# Side-chain changes in a nanobody modelled against a carrier domain-containing protein

Target, a carrier domain-containing protein from Hyphomicrobiales: MQQAEVQQAGASTGAAVEAGVADVVRRIAAQHDVRTEIGPNDSLVDCGMTSMAMVDLMLAIEAAFDVTIPQRELTPTNFQSIASLSALVARL

Starting nanobody: QVQLQESGGGLVQPGGSLRLSCAASGTIVSDDDLGWYRQAPGKERELVASIETDGTIDYAESVEGRFTISRDNVKNTLYLQMNSLKPEDTAMYYCRDFDKWSWGQGTQVTVSS

The predicted pose of the binder on its target:
């Protein structure tokens, strides 16, 4: 597996957040024996993320971004993909 | 509609014990992965204990050996037995059903000398 240099066309805060979220998602996926080749719009449930993996993911996101996700935002919709989770993090 | 109601919190001295209860309706506790979270003001949320449908139990390192998670399928209730309580255990404790993305309202535990 080749570690590729990050290529960002017109990089912004949103792109940095998505890269950070993707890193966390892939780390949690690896810990739960889920494949780490996960695209931004791939359904995390369809990739094999279990309810316990989603718990770990929520905690890891809060730690990585130093945020507390309000209870009403802890929803399957917001945790559906790297993209949806990134949008949540960006507006916290 | 899933409802989770925590009770059993209160004020206790260091070294004391409390038993938290989480009465569930609209779901069956034996069917879901469940757990207890806690959060103190200004601190990150912490998963304290979890119990999976197959009986697998996990604890945060900070509470291992002192807390015991269990459930009563007849009463449809999740429990957290907390022994040897310390001031750092002071927090709002929440019951959560991980499969239903549901939380209770929380019960306050305060450990102070």

The site was largely hydrophobic, comprising target Ser51, Met52, Met54, Val55 and Met58 on a helix, Leu74 and Thr75 in a loop, and nearby Gln71, Pro76 and Phe79. The nanobody approached it with all three complementarity-determining regions (CDRs) and its framework, where Arg45 formed a salt bridge with target Glu62. Residues are numbered sequentially along each chain, not by an antibody scheme.

Nothing was measured experimentally; all structures and binding effects were computational predictions. Each mutant was compared with the parent, the best design up to that point.

## Glu52→His

Changing Glu52 to histidine in CDR2 made predicted binding much weaker. The glutamate had rested against target Met52, and the mutant could not be placed reliably. Its ring may have fitted less well than the flexible, charged chain.

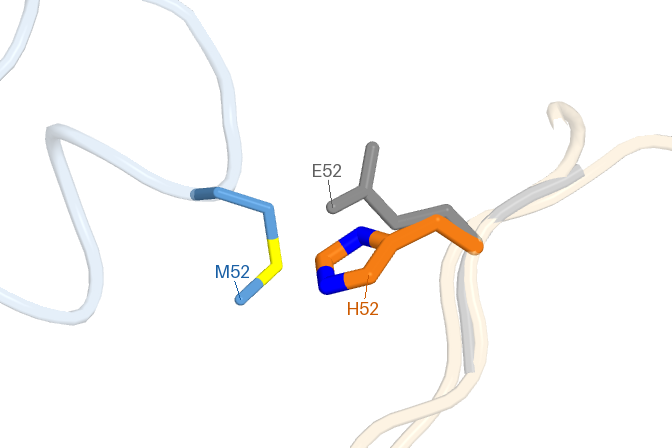
Glu52→His laid onto the parent's pose near target Met52, with the old side chain gray, the new one orange and the target blue. Each close-up shows one of several predicted models, with close polar atoms joined by dashes; the discussion ignores those that don't recur across predictions.

## Asp33→Phe and Trp101→Leu

Combining Asp33→Phe in CDR1 with Trp101→Leu in CDR3 gave a large predicted loss. Asp33 had hydrogen-bonded to target Ser51 and touched Met52, while Trp101 had spanned target Met54, Leu74, Thr75, Pro76 and Phe79. No dependable complex emerged, and either change could have been responsible.

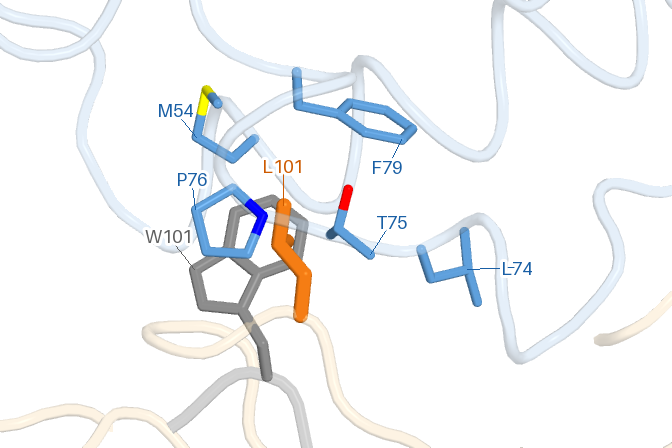
Trp101→Leu with target Met54, Leu74, Thr75, Pro76 and Phe79.

## Asp58→Glu and Lys100→Gly

With Asp58→Glu in CDR2 and Lys100→Gly in CDR3, predicted binding was far weaker and the pose uncertain. Neither original residue had touched the target consistently, so the contacts offered no explanation.

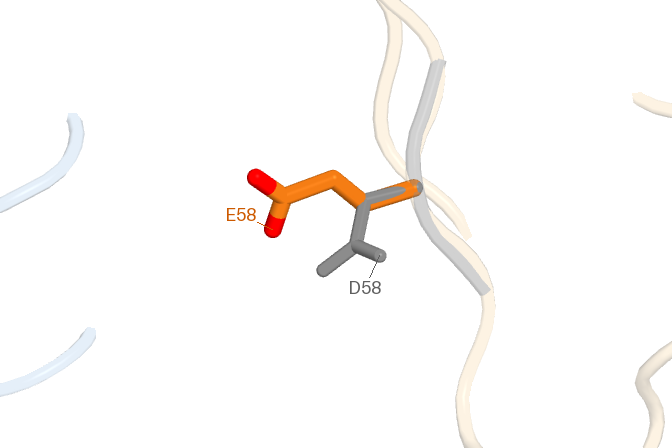
Asp58→Glu laid onto the parent's pose, with no target residue close enough to draw.

## Asp33→Tyr

Asp33→Tyr weakened predicted binding. The small carboxylate that had hydrogen-bonded to target Ser51 gave way to a bulky ring, which probably could not reproduce that geometry, although the mutant's placement was unresolved.

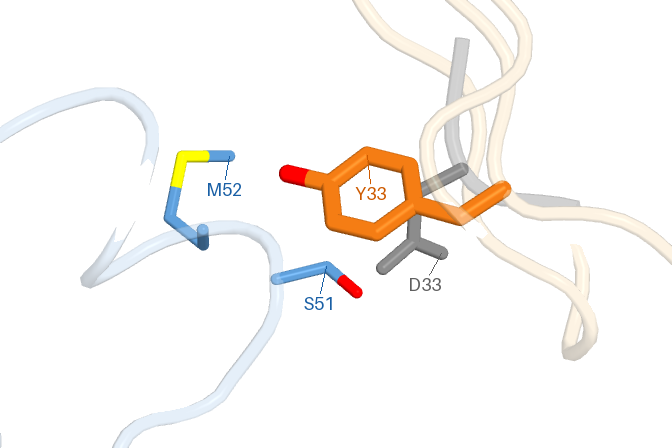
Asp33→Tyr beside target Ser51 and Met52.

## Ser50→Ile

A large predicted loss followed Ser50→Ile in CDR2. Serine had only grazed target Met52, and the mutant had no trustworthy pose. Isoleucine may have been too large for the space.

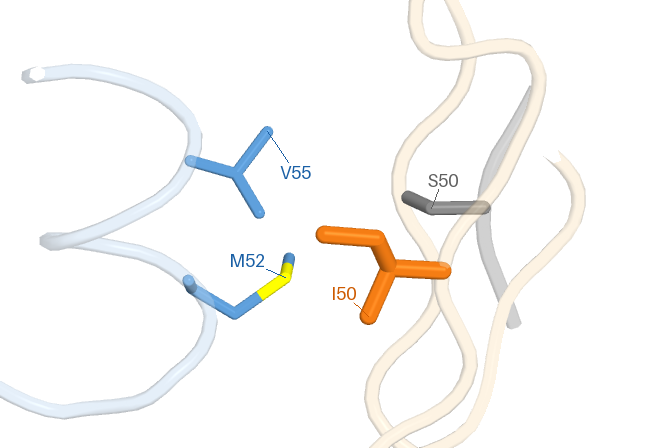
Ser50→Ile near target Met52 and Val55.

## Ser50→Pro

Ser50→Pro produced a predicted gain, and this mutant became the parent. Proline sat against target Met52, turning serine's marginal contact into a firm one. Its compact ring plausibly supplied nonpolar surface without reaching as far as isoleucine.

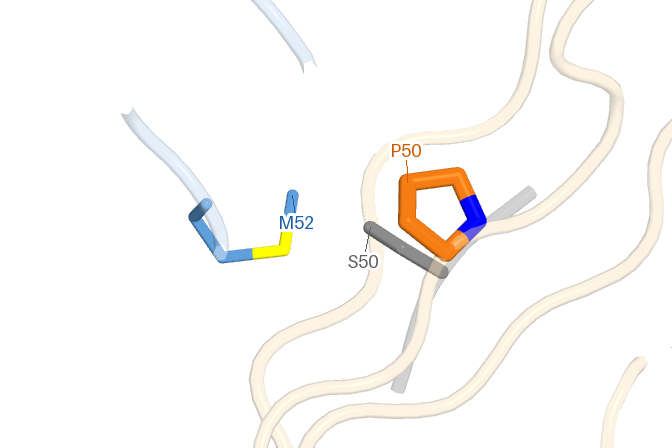
Ser50→Pro next to target Met52.

## Trp101→Phe

Predicted binding was much weaker with Trp101→Phe, and the pose became uncertain. Phenylalanine remained aromatic, but its single ring probably could not cover the patch from target Met54 to Phe79 as the indole had.

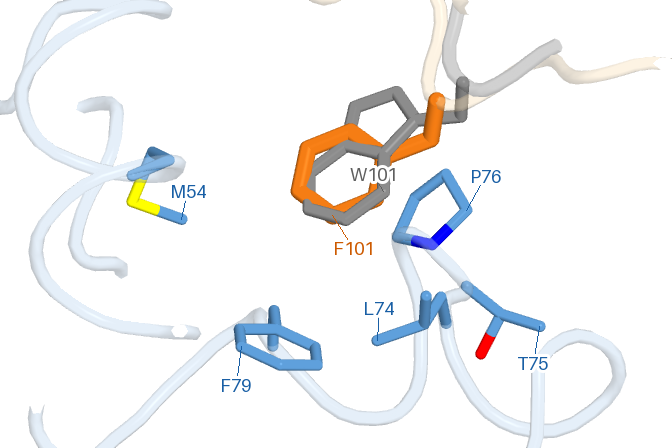
Trp101→Phe among target Met54, Leu74, Thr75, Pro76 and Phe79.

## Pro50→Met

Pro50→Met caused a large predicted loss. Proline had nestled against target Met52, whereas no convincing arrangement was found with methionine. As with isoleucine, the result suggested limited room for a larger hydrophobic group.

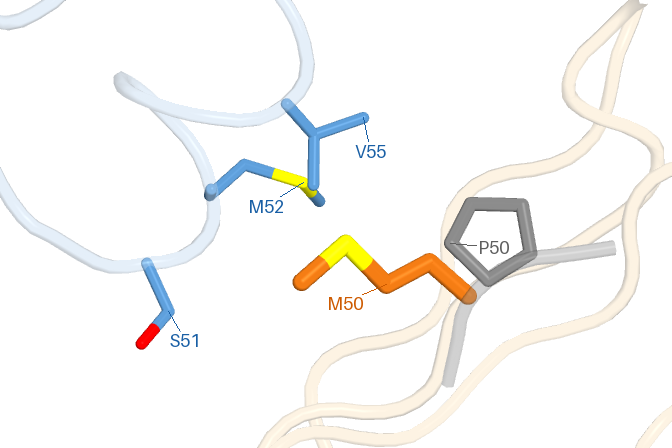
Pro50→Met near target Ser51, Met52 and Val55.

## Trp101→Leu

On its own, Trp101→Leu sharply weakened predicted binding and left the complex poorly defined. Both smaller hydrophobic replacements had now fared badly, implying that the patch around target Leu74 and Pro76 favored tryptophan's broad, flat surface.

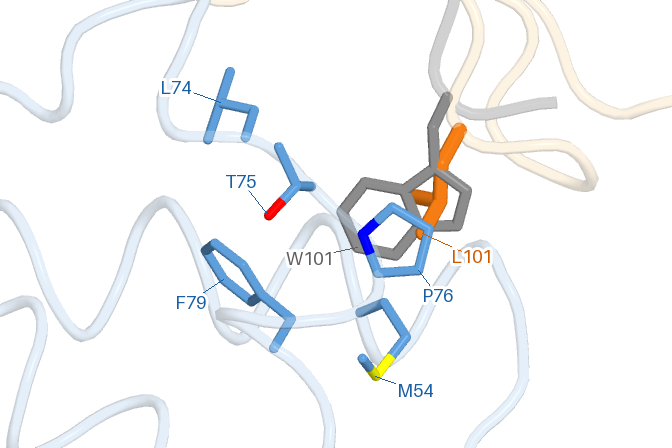
Trp101→Leu facing target Met54, Leu74, Thr75, Pro76 and Phe79.

## Thr53→Ile

Thr53→Ile in CDR2 left predicted binding essentially unchanged, and the parent was kept. Neither side chain made a lasting contact with the target, so the added hydrophobic surface apparently had no partner.

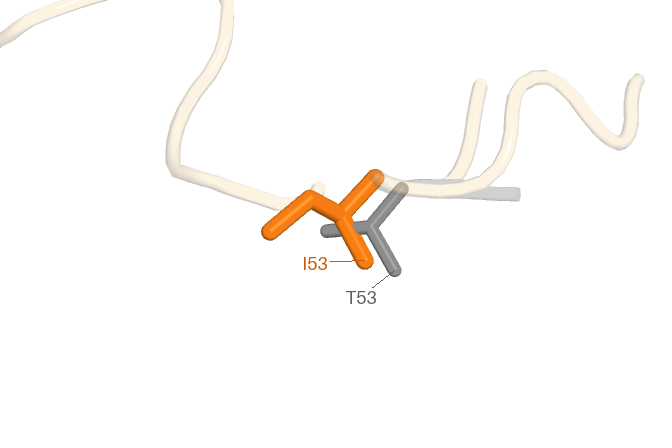
Thr53→Ile, with no target residue close enough to draw.

## Arg96→Ile

Replacing Arg96 with isoleucine in CDR3 gave a large predicted loss. Arginine had lain against target Leu74, and the mutant did not settle into a clear pose. A short, branched chain may have filled this space poorly.

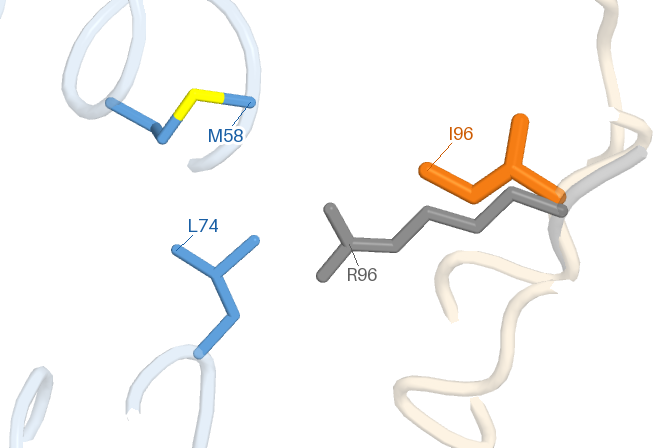
Arg96→Ile near target Met58 and Leu74.

## Phe98→Leu

Predicted binding was weaker after Phe98→Leu in CDR3. Phenylalanine had touched both target Met52 and Val55, whereas leucine kept only Val55 and gained nothing in exchange.

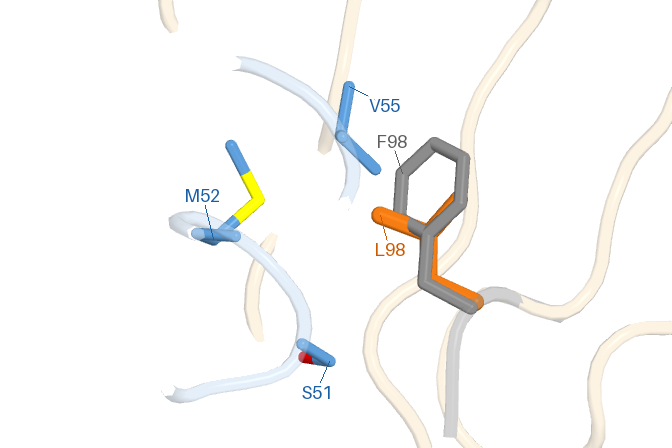
Phe98→Leu beside target Ser51, Met52 and Val55.

## Phe98→Val

Phe98→Val brought a large predicted gain and was carried forward with Pro50. Valine also gave up target Met52, but it retained Val55 and added Ser51. Elsewhere, nanobody Tyr37 reached target Val55, while Arg96 left target Leu74. The shorter side chain may have let the helix seat more closely in this parent.

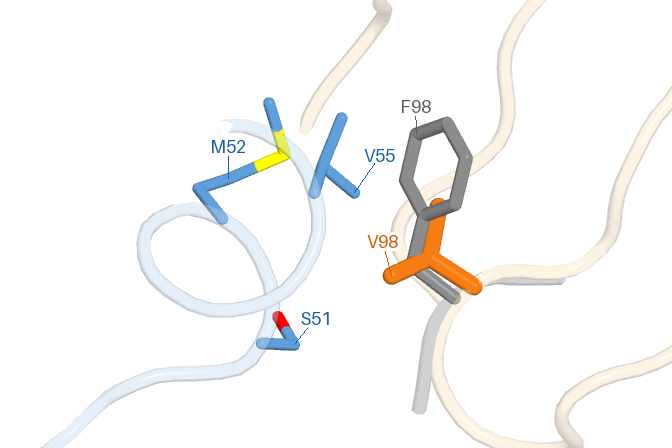
Phe98→Val against target Ser51, Met52 and Val55.

## Val98→Tyr

With Val98→Tyr, predicted binding was far weaker. Tyrosine held target Val55 but lost Ser51. Nanobody Tyr37, Arg45 and Trp103 also lost contact with target Val55, Leu59 and Leu74, respectively. A new hydrogen bond from Tyr37 to target Gln71 and the return of Arg96 to target Leu74 apparently did not compensate.

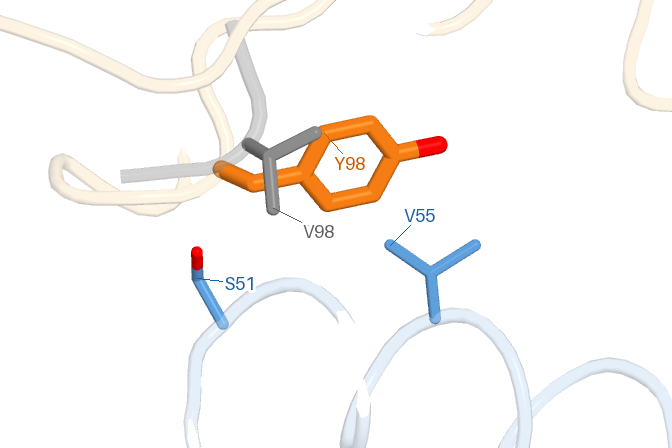
Val98→Tyr with target Ser51 and Val55.

## Asp58→Asn and Val98→Tyr

Pairing Asp58→Asn with Val98→Tyr resulted in a large predicted loss. Nanobody position 58 stayed clear of the target, and Tyr98 again touched only target Val55. Framework Gln39 lost a hydrogen bond to target Thr68, and Arg45 left target Leu59. The outcome resembled that of Val98→Tyr alone.

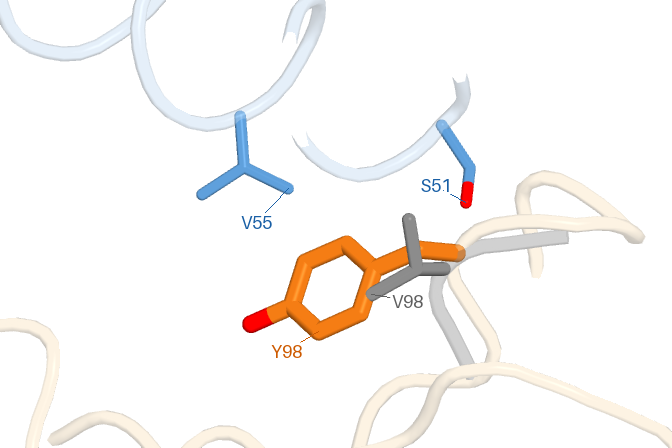
Val98→Tyr in the double mutant, near target Ser51 and Val55.

## Val98→Tyr and Ser102→Tyr

Together, Val98→Tyr and Ser102→Tyr in CDR3 made predicted binding much weaker. Valine had engaged target Ser51 and Val55, while Ser102 had no regular partner. The mutant's pose was unreliable, and the second tyrosine's contribution remained unclear.

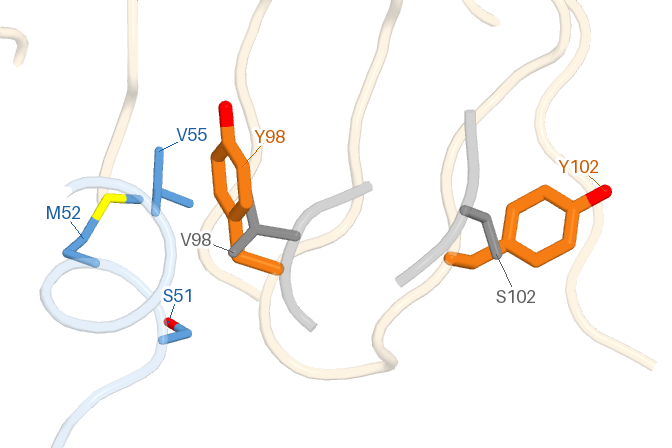
Val98→Tyr and Ser102→Tyr with target Ser51, Met52 and Val55.

## Arg96→Tyr and Val98→Tyr

Arg96→Tyr with Val98→Tyr made predicted binding stronger, and both changes entered the parent. The pose shifted. Tyr96 pressed against target Val55, where arginine had only brushed Val55 and Met58, and Tyr98 added target Met52 to valine's Ser51 and Val55. Nanobody Trp101 gained target Met58, while Trp103 gained target Val55 and hydrogen-bonded through its backbone to Gln71.

The hydrogen bonds from nanobody Asp33 to target Ser51 and from Gln39 to target Thr68 were lost, as was the Arg45 salt bridge. Better hydrophobic contact seemingly outweighed them. Since Val98→Tyr alone had been a large predicted loss, its value depended on Tyr96, which was not tested separately.

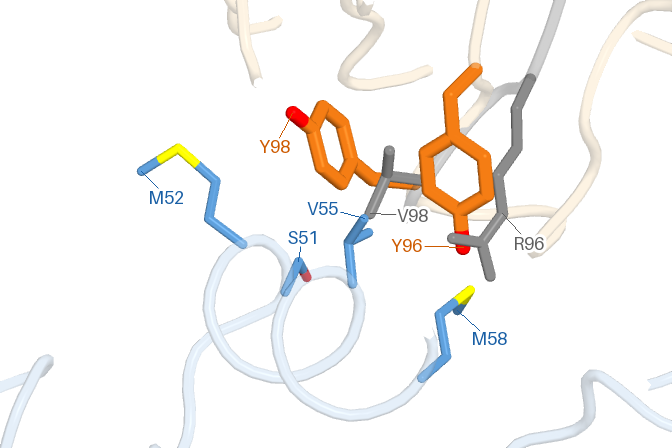
Arg96→Tyr and Val98→Tyr along target Ser51, Met52, Val55 and Met58.

## Tyr98→Ser

A large predicted loss accompanied Tyr98→Ser. Serine only skimmed target Ser51 and Val55 and no longer reached Met52. Nanobody Tyr37 and Tyr96 picked up target Leu59 and Met58, respectively, but this evidently did not replace the ring's coverage.

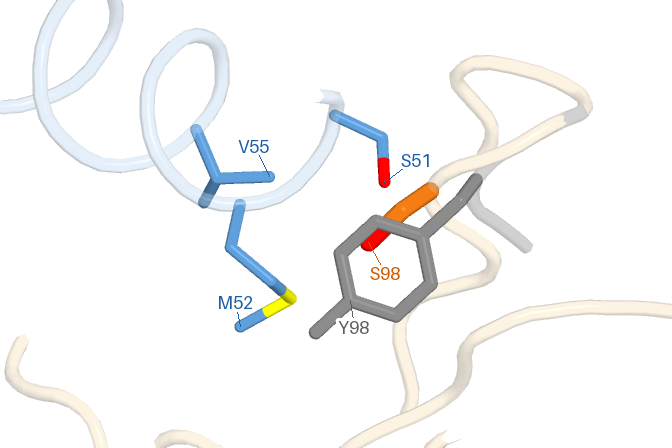
Tyr98→Ser beside target Ser51, Met52 and Val55.

## Tyr96→His and Tyr98→Trp

Predicted binding was much weaker when Tyr96→His was combined with Tyr98→Trp. The pose moved, His96 hardly met target Val55, and Trp98 exchanged target Ser51 and Met52 for Met58. Nanobody Trp101 lost target Met58, and Trp103 moved from target Val55 to Gln71 and Leu74. The Arg45 salt bridge returned without offsetting the predicted loss, which could not be assigned to either change alone.

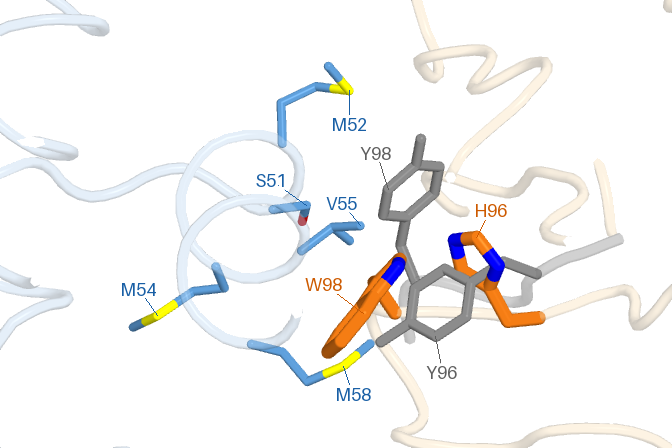
Tyr96→His and Tyr98→Trp with target Ser51, Met52, Met54, Val55 and Met58.

## The resulting design and the target's preferences

The best design carried Ser50→Pro, Arg96→Tyr and Phe98→Tyr. Its interface was modelled with confidence, and its predicted binding was far stronger than that of the starting nanobody.

Final sequence: QVQLQESGGGLVQPGGSLRLSCAASGTIVSDDDLGWYRQAPGKERELVAPIETDGTIDYAESVEGRFTISRDNVKNTLYLQMNSLKPEDTAMYYCYDYDKWSWGQGTQVTVSS

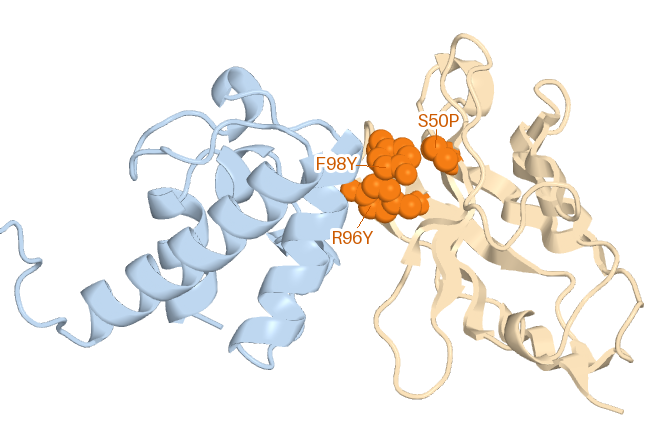
The final complex, with the target pale blue, the nanobody pale orange and side chains differing from the start shown as orange spheres.

The predictions favored close hydrophobic and aromatic coverage of the target helix. Target Val55 was central, surrounded by nanobody Tyr37, Tyr96, Tyr98 and Trp103, with framework Arg45 against target Leu59. Position 101 favored tryptophan, broad enough to bridge target Met54 and Met58 to the Leu74–Phe79 patch. Position 50 favored compact proline against target Met52.

Nanobody positions 96 and 98 were best chosen together: valine at 98 suited Arg96, but paired tyrosines did better still. Both well-performing arrangements brought position 98 against target Ser51 as well as Val55, and the tyrosine pair did so despite giving up polar interactions.

The predictions argued against smaller residues at nanobody position 101, isoleucine or methionine at 50, isoleucine at 96, and leucine or serine at 98. In the starting design, they also disfavored tyrosine at 33 and histidine at 52. Added hydrophobicity was not enough by itself; the side chain had to fit both the target and its neighbors.